A glutamine on one helix of the target, an SCP domain-containing protein from Mycobacteriaceae, offered a polar handle amid a surface rich in alanines. The starting nanobody covered that helix and a second one bearing an aspartate and a leucine. All structures and binding effects here came from computation rather than measurement.

Target: MTRKIFGSPPTCVAAAMLCVATLAVGSPAQASGDEGDAVLDLINATRAANGCGPLALNPQLTAAAARHALDVLHNGAEGHVGTDGSSISQRVRDAGYATNGSVGEVVFWGTGAARNPAAAVQWWMNSPGHRAIITDCGFTEAGFSAVSNGRKMSAAGDFGKR

Starting nanobody: QVQLVESGGGLVQAGDSLTLSCAASGRTSSIALMGWFRQHPGKEREFVASIFWLRGRTYYADSVKGRFTISRDDVKNMVYLQMNSLKPEDTAVYYCAAYALVPVGGVPVLTNYWGQGTQVTVSS

Predicted structure:
Amino acid sequence: MTRKIFGSPPTCVAAAMLCVATLAVGSPAQASGDEGDAVLDLINATRAANGCGPLALNPQLTAAAARHALDVLHNGAEGHVGTDGSSISQRVRDAGYATNGSVGEVVFWGTGAARNPAAAVQWWMNSPGHRAIITDCGFTEAGFSAVSNGRKMSAAGDFGKR
Amino acid sequence: QVQLVESGGGLVQAGDSLTLSCAASGRTSSIALMGWFRQHPGKEREFVASIFWLRGRTYYADSVKGRFTISRDDVKNMVYLQMNSLKPEDTAVYYCAAYALVPVGGVPVLTNYWGQGTQVTVSS
């Protein structure tokens, strides 16, 4: 799942990474190489259908998500640990998002037809760990990044509350 | 479920314009976004354009930006693709797609639906 769109069982990014938090290159031209806003729109539509309030866009969570999406795209990161060893909480804190609550992260990459925001949201909702993060009505803020290099698209989203 | 029917394909000459239409029927109230994909002979289906249902935000593939425009009619549940300045490279089967929030085991998840496709052929 995290490296392929077909054939493999979905790679669930574990909900345990969400629970650790106590205190996460070039889409086609309209998105100017980042389609994070399209992802957020789909996430909020999905949350509304699941009885949750909308997530407000947060610039710090967006920066944390962009850092990890680029790491997945360029450096081959495949889960919630960055190639520099960073955790979700470290990236969120490094971006300046201060919270005593939990944080969560969703991560995706795809090739070919899966290089689009809707594919990411579909895959997350078919993954129990990712679905639990997206449908956690306690989250109030998020940031997303969806970047492509022409062959691969990676997307990441970091969730928080304050 | 959601059913999609495309129309408006055909044979045109390079430089011409063409409008594709997609009619949605069925459980259309659950649609989150609609869009167009195309498939060139022997190639994978590729994204062309999309429009979000609630806020009307649009997205385009680089290869069509500035030439193609996606729009919608909420009353008729229609989505249109206006294709201007057509090139032979635009020759493909064009598919309408809808992404709807459909319960699976009681949980609304984003589910995609496809139309049958409509052929667009651009002669040089």

Numbering runs sequentially along each chain, not by an antibody scheme. The nanobody's CDR3 met the glutamine, target Q122, while CDR2 faced target D41. Each design was compared with the baseline, the best design up to that point.

## Design 1: N112W

In CDR3, N112W replaced an asparagine that hydrogen-bonded to target Q122. In the starting nanobody, this mutation seemed highly unfavorable to predicted binding. No reliable pose emerged, so I can only suspect that the indole was too bulky beside the glutamine.

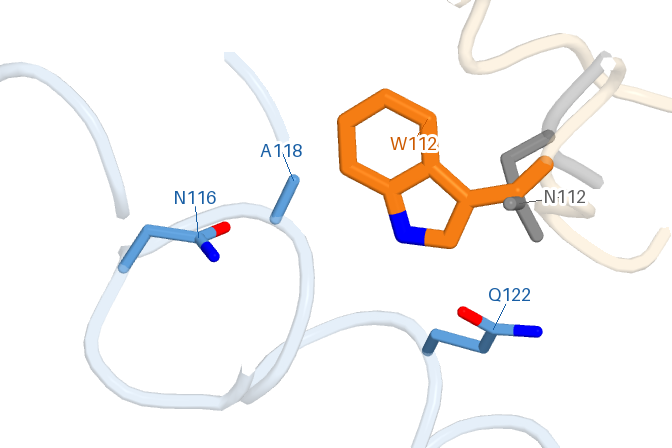
N112W beside target N116, A118 and Q122, with the old side chain gray, the new one orange and target residues blue. Throughout, dashed lines are the polar contacts of just the one model drawn; the discussion ignores those that don't recur across predictions.

## Design 2: F52M+Y99R

F52 in CDR2 had rested on target A38, D41 and L42, and Y99 in CDR3 on A118 and Q122. When F52M+Y99R was introduced, the predicted complex was much weaker, and its geometry uncertain. A charge beside A118 may have been unwelcome, but the two mutations could not be separated.

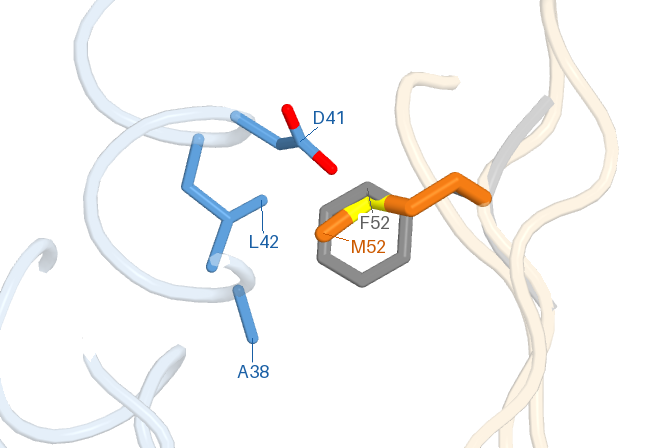
F52M, laid onto the baseline pose, with target A38, D41 and L42.

## Design 3: L110I+T111L

L110 in CDR3 lay against target L42, A118, V121 and Q122, its backbone hydrogen-bonded to Q122, while T111 only grazed that glutamine. With L110I+T111L in place, the nanobody was expected to bind far worse. It could not be placed reliably, which left unclear whether branching at 110 or a greasier 111 was responsible.

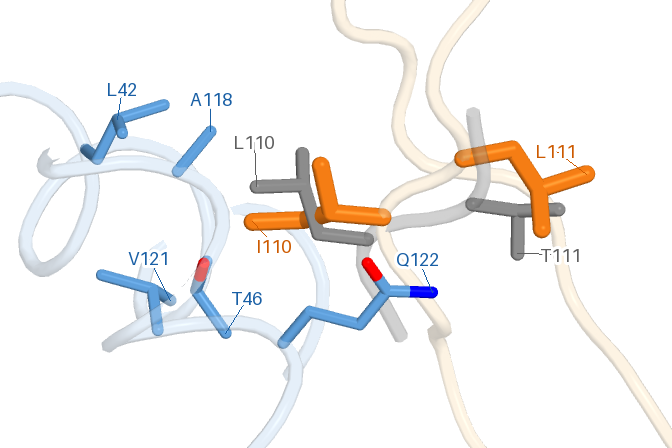
L110I+T111L with target L42, T46, A118, V121 and Q122.

## Design 4: N112I

N112I exchanged the amide that bonded to target Q122 for a branched hydrocarbon. When it was modeled, the complex was destabilized and had no dependable pose. Like tryptophan, isoleucine could not reproduce the asparagine's hydrogen bonding, which plausibly mattered in this starting interface.

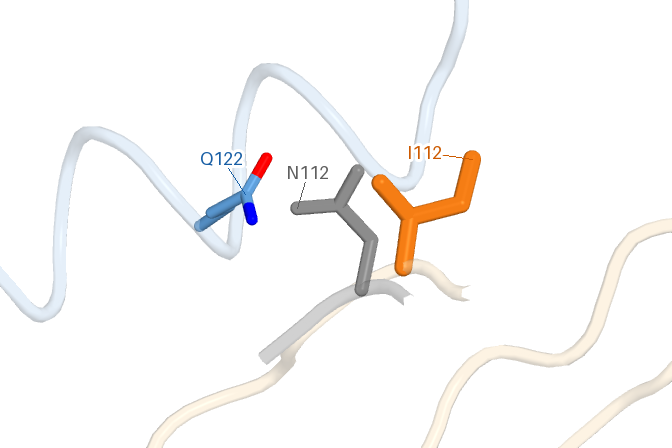
N112I next to target Q122.

## Design 5: A32G+L101I+L110E

A32 in CDR1 brushed target L42 and A45, L101 in CDR3 covered A45, T46 and A49, and L110 sat in the patch around V121. The A32G+L101I+L110E form was predicted to grip the target far less tightly, with no trustworthy pose. My main suspect was the carboxylate at 110, costly to bury among hydrocarbons, though it was never tested alone.

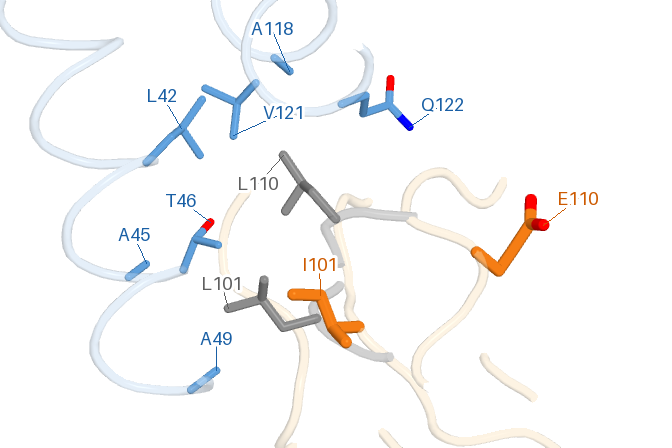
L110E and L101I, laid onto the baseline pose, with target L42, A45, T46, A49, A118, V121 and Q122.

## Design 6: Y99L

Y99L removed the CDR3 ring that leaned on target A118 and Q122. The computed consequence for complex formation was a loss. The pose was too uncertain to inspect, but leucine may have been a poor substitute for a broad, flat face against this helix.

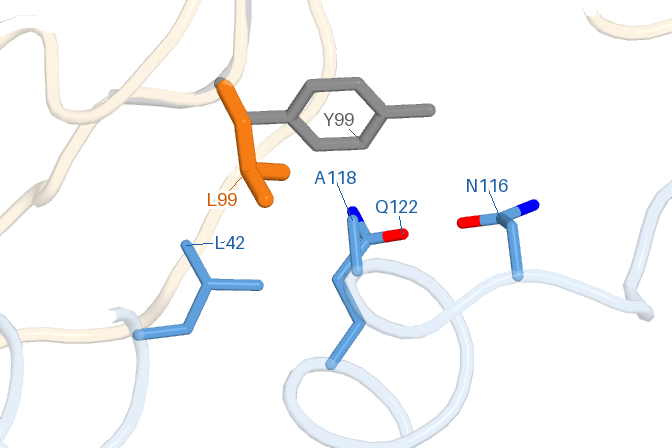
Y99L, laid onto the baseline pose, with target L42, N116, A118 and Q122.

## Design 7: R55N

R55N shortened and neutralized a CDR2 residue that formed a salt bridge with target D41. It seemed favorable to predicted binding and became the baseline. N55 hydrogen-bonded to D41, and the nanobody's Y59 began to do so too. Since the binder's R57 already paired with that aspartate, a compact neutral donor may have served better than another long cation.

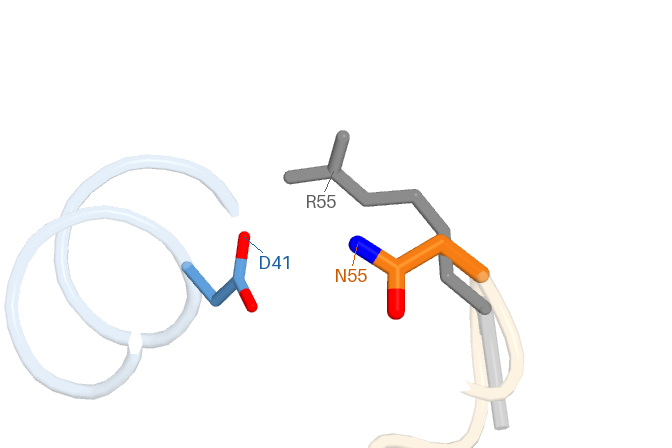
R55N beside target D41.

## Design 8: F52A+P108T

F52 now touched target D41 and L42, while P108 in CDR3 rested on A49 and N50, with a backbone hydrogen bond to N50. Once F52A+P108T was introduced, the modeled complex was tighter, and both mutations were carried forward.

The nanobody shifted. A52 made no lasting contact, while T108 kept the N50 bond and added one to the backbone of A49. Framework residues F37 and F47 reached target A113 and N116, respectively, although Y59 lost its bond to D41 and L110 left L42. Removing the ring may have let the nanobody settle differently, but either mutation could have driven the move.

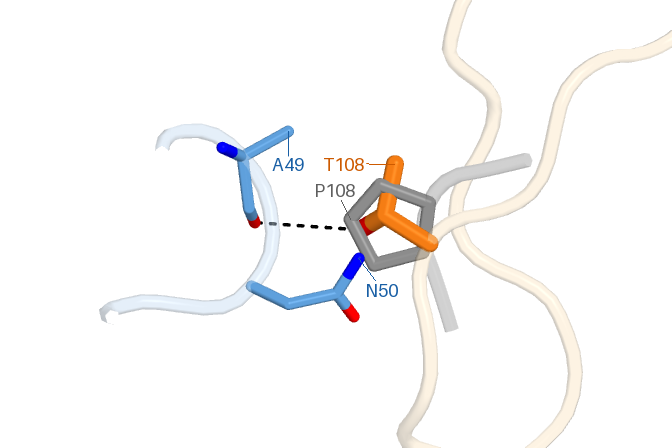
P108T with target A49 and N50.

## Design 9: L33V

L33V trimmed a CDR1 side chain lying against target L42 and A118. With it in place, the nanobody was expected to bind far better, and this became the baseline. Valine kept the same partners, and the gains appeared in the framework: E46 met target G112, while F47 formed a backbone-to-backbone hydrogen bond with G112 and touched R115. The shorter side chain probably let the framework draw closer to that target loop.

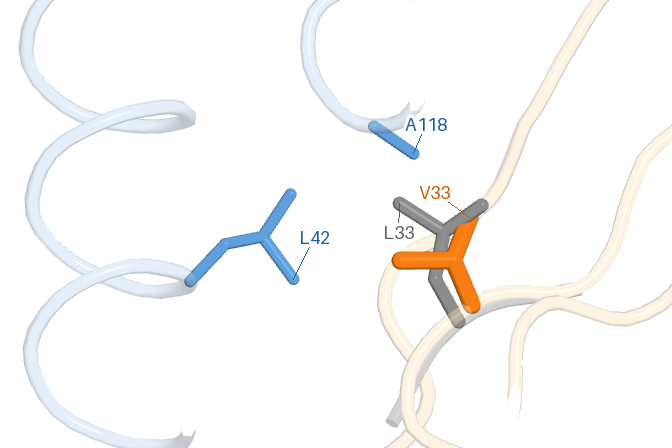
L33V with target L42 and A118.

## Design 10: T108P

T108P restored the original proline where threonine touched target A49 and bonded through its backbone to N50. In the model, the complex was strongly destabilized. Proline kept those local contacts, but the pose moved. Y59 gained target A38, whereas V33 lost A118, and E46 and F47 lost G112. This reversal isolated the value of threonine in this background, perhaps because proline constrained CDR3 in a way that pulled the framework off the target loop.

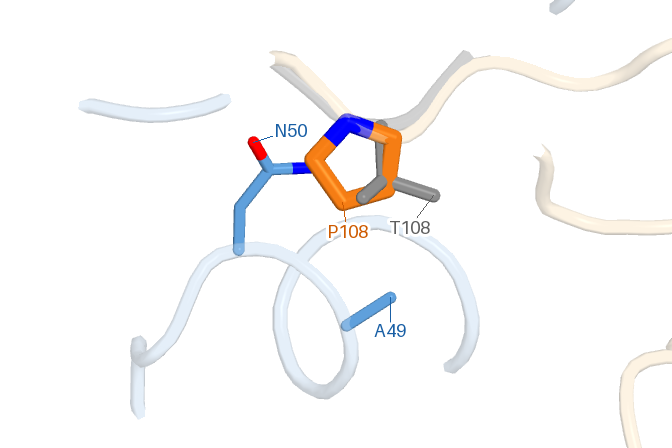
T108P with target A49 and N50.

## Design 11: L110I

L110 now lay on target V121 and Q122, still bonded to Q122 through its backbone. The L110I form was predicted to grip about as tightly and was not adopted. Isoleucine reached L42 as well but lost the backbone bond, and Y59 gained a hydrogen bond to target S148. These changes apparently balanced. The result cast some suspicion on T111L in design 3, though the baseline had since changed.

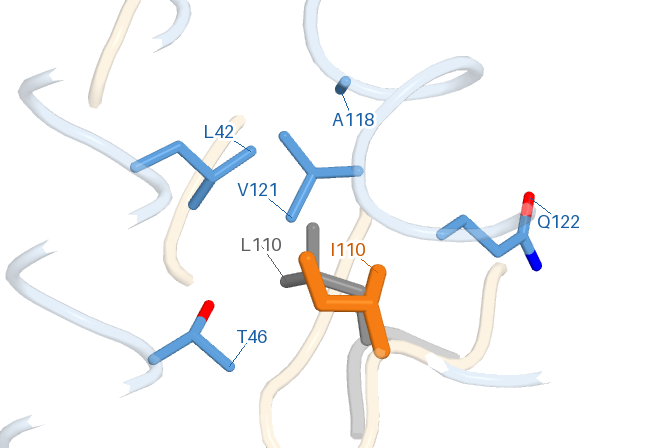
L110I with target L42, T46, A118, V121 and Q122.

## Design 12: Y99F+T111D+N112F

Y99F+T111D+N112F altered the CDR3 residues around target Q122: Y99 lay on it and A118, T111 skimmed it, and N112 hydrogen-bonded to it. The computed effect on binding was a loss. F99 kept the tyrosine's partners, D111 remained peripheral, and F112 rested against Q122 without a hydrogen bond. Elsewhere, L110 gained target A118 and L101 lost A45. Stripping polar groups from around the glutamine may have hurt, but no single mutation could be blamed.

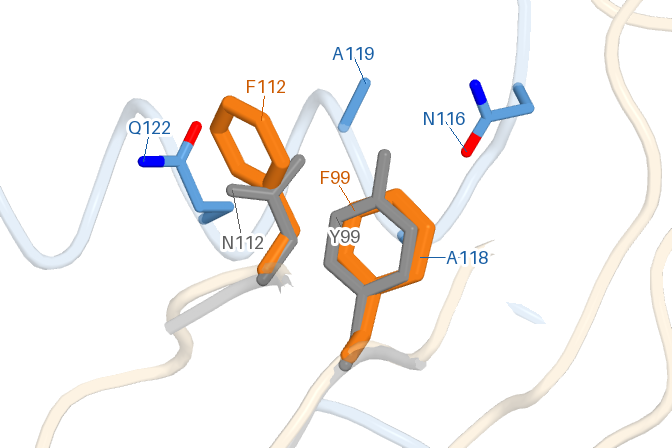
Y99F and N112F with target N116, A118, A119 and Q122.

## Design 13: T58L

T58L changed a CDR2 residue that had only a glancing contact with target E35. It seemed inconsequential for predicted binding, and the baseline stood. Leucine was just as marginal, presumably because this position lay at the rim of the interface.

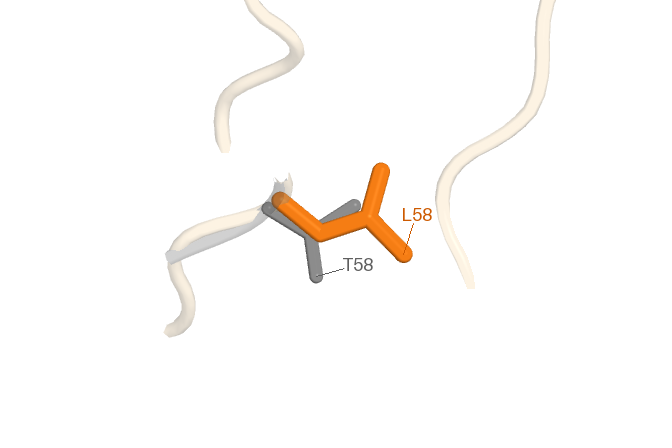
T58L, with no target residue near enough to be drawn.

## Design 14: Y99E+V107W

In CDR3, Y99 covered target A118 and Q122, and V107 touched R131. When Y99E+V107W was introduced, the predicted complex was much weaker. E99 hydrogen-bonded to Q122 and touched target L23 and A118, while W107 spanned R131 and T135. The pose shifted, drawing CDR2 onto A38 and D41, but V33 lost A118, and framework F37 and R45 lost A113. The new contacts apparently could not repay a loosened hold on the target loop, whichever mutation caused it.

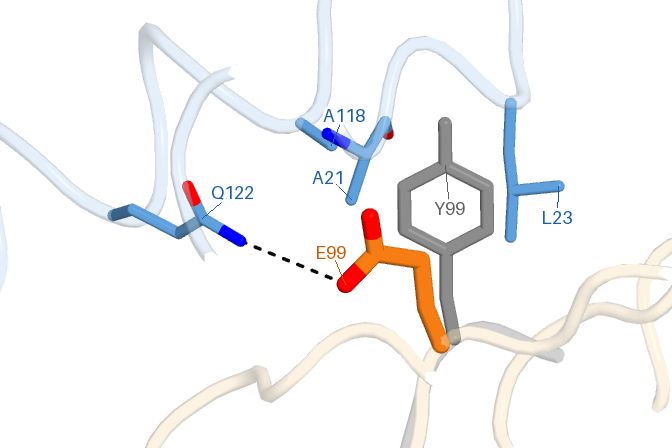
Y99E with target A21, L23, A118 and Q122, the baseline binder laid onto the new pose.

## Design 15: L101W+V109F+T111Y

L101W+V109F+T111Y put aromatics into CDR3 where L101 touched target A45 and T46, V109 touched M125, and T111 grazed Q122. With these in place, the nanobody was expected to bind far worse, and no convincing pose was found. So much added bulk may have crowded the loop, though there were no contacts to confirm it.

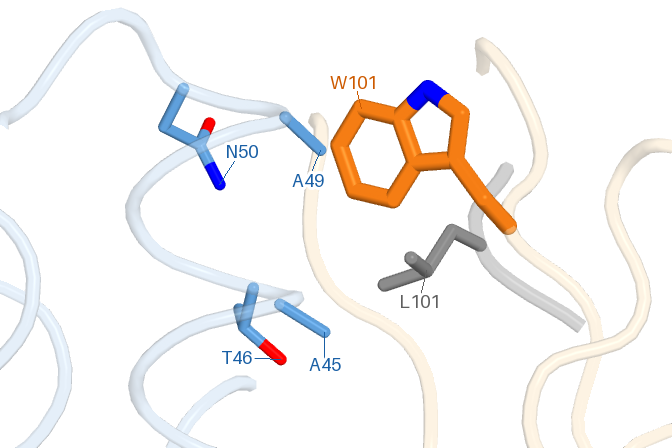
L101W, laid onto the baseline pose, with target A45, T46, A49 and N50.

## Design 16: L101Y+V109I+N112I

L101Y+V109I+N112I changed the CDR3 residues resting on target A45 and T46, leaning on M125, and bonding to Q122, respectively. When it was modeled, the complex was stabilized, and all three mutations were kept.

Y101 lay on T46 and A49 and hydrogen-bonded to both the side chain and backbone of T46. I109 stayed on M125, while I112 scarcely reached Q122. Y99 gained target A119, the L110 backbone bonded to N126, and F47 lost R115. Tyrosine's ring and hydroxyl offered an attractive explanation, though an untested one. N112I had hurt in the starting nanobody, so either the new pose needed the asparagine less or the other mutations outweighed its loss.

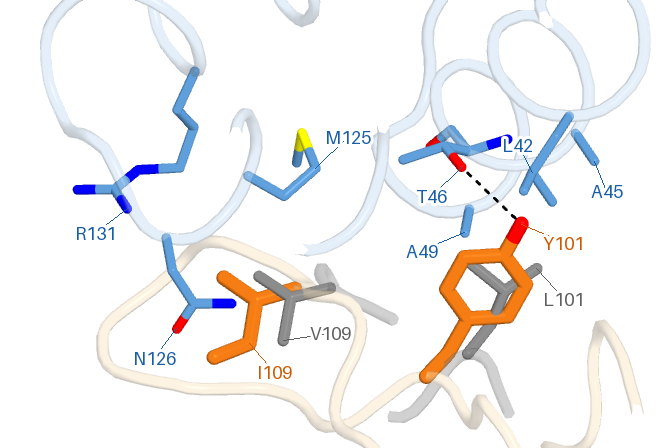
L101Y and V109I with target L42, A45, T46, A49, M125, N126 and R131.

## What the predictions favored

Design 16 was the best overall. It carried L33V+F52A+R55N+L101Y+P108T+V109I+N112I and was predicted, with a confidently modeled interface, to bind far better than the start.

Final nanobody: QVQLVESGGGLVQAGDSLTLSCAASGRTSSIAVMGWFRQHPGKEREFVASIAWLNGRTYYADSVKGRFTISRDDVKNMVYLQMNSLKPEDTAVYYCAAYAYVPVGGVTILTIYWGQGTQVTVSS

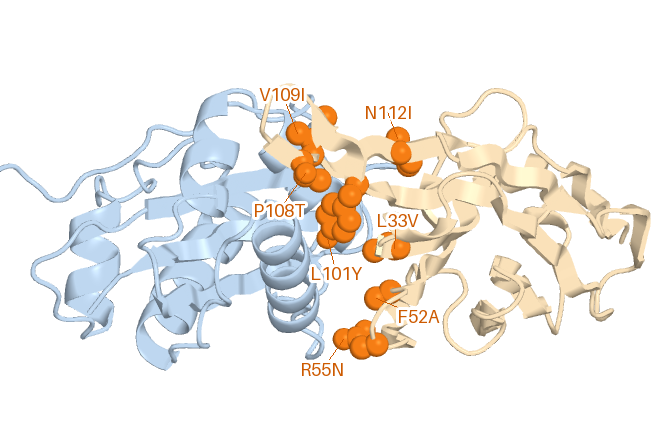
The final complex, with the target pale blue, the nanobody pale orange and the mutated side chains as orange spheres.

The predictions favored a nanobody that spanned both helices and brought framework F37, R45, E46 and F47 against the target loop from G112 to N116. That fit was best with a compact valine at binder position 33, over target L42 and A118, and threonine at 108, beside A49 and N50. Alanine at 52 accompanied it but was never tested alone. At target D41, the preferred pairing was a neutral donor at 55 alongside the salt bridge from R57.

In CDR3, the models favored tyrosine at 99 against target A118 and Q122, and aliphatic side chains at 109 and 110 against M125 and V121. The best design also had tyrosine at 101 bonding to T46. Leucine at 99, proline at 108 in the shifted pose, and loss of N112 in the starting pose each lowered predicted binding. Charges at 99 or 110 and clusters of bulky aromatics also looked worth avoiding, though they appeared only in combinations. Above all, the predictions disfavored local gains that cost the framework its hold on the target loop.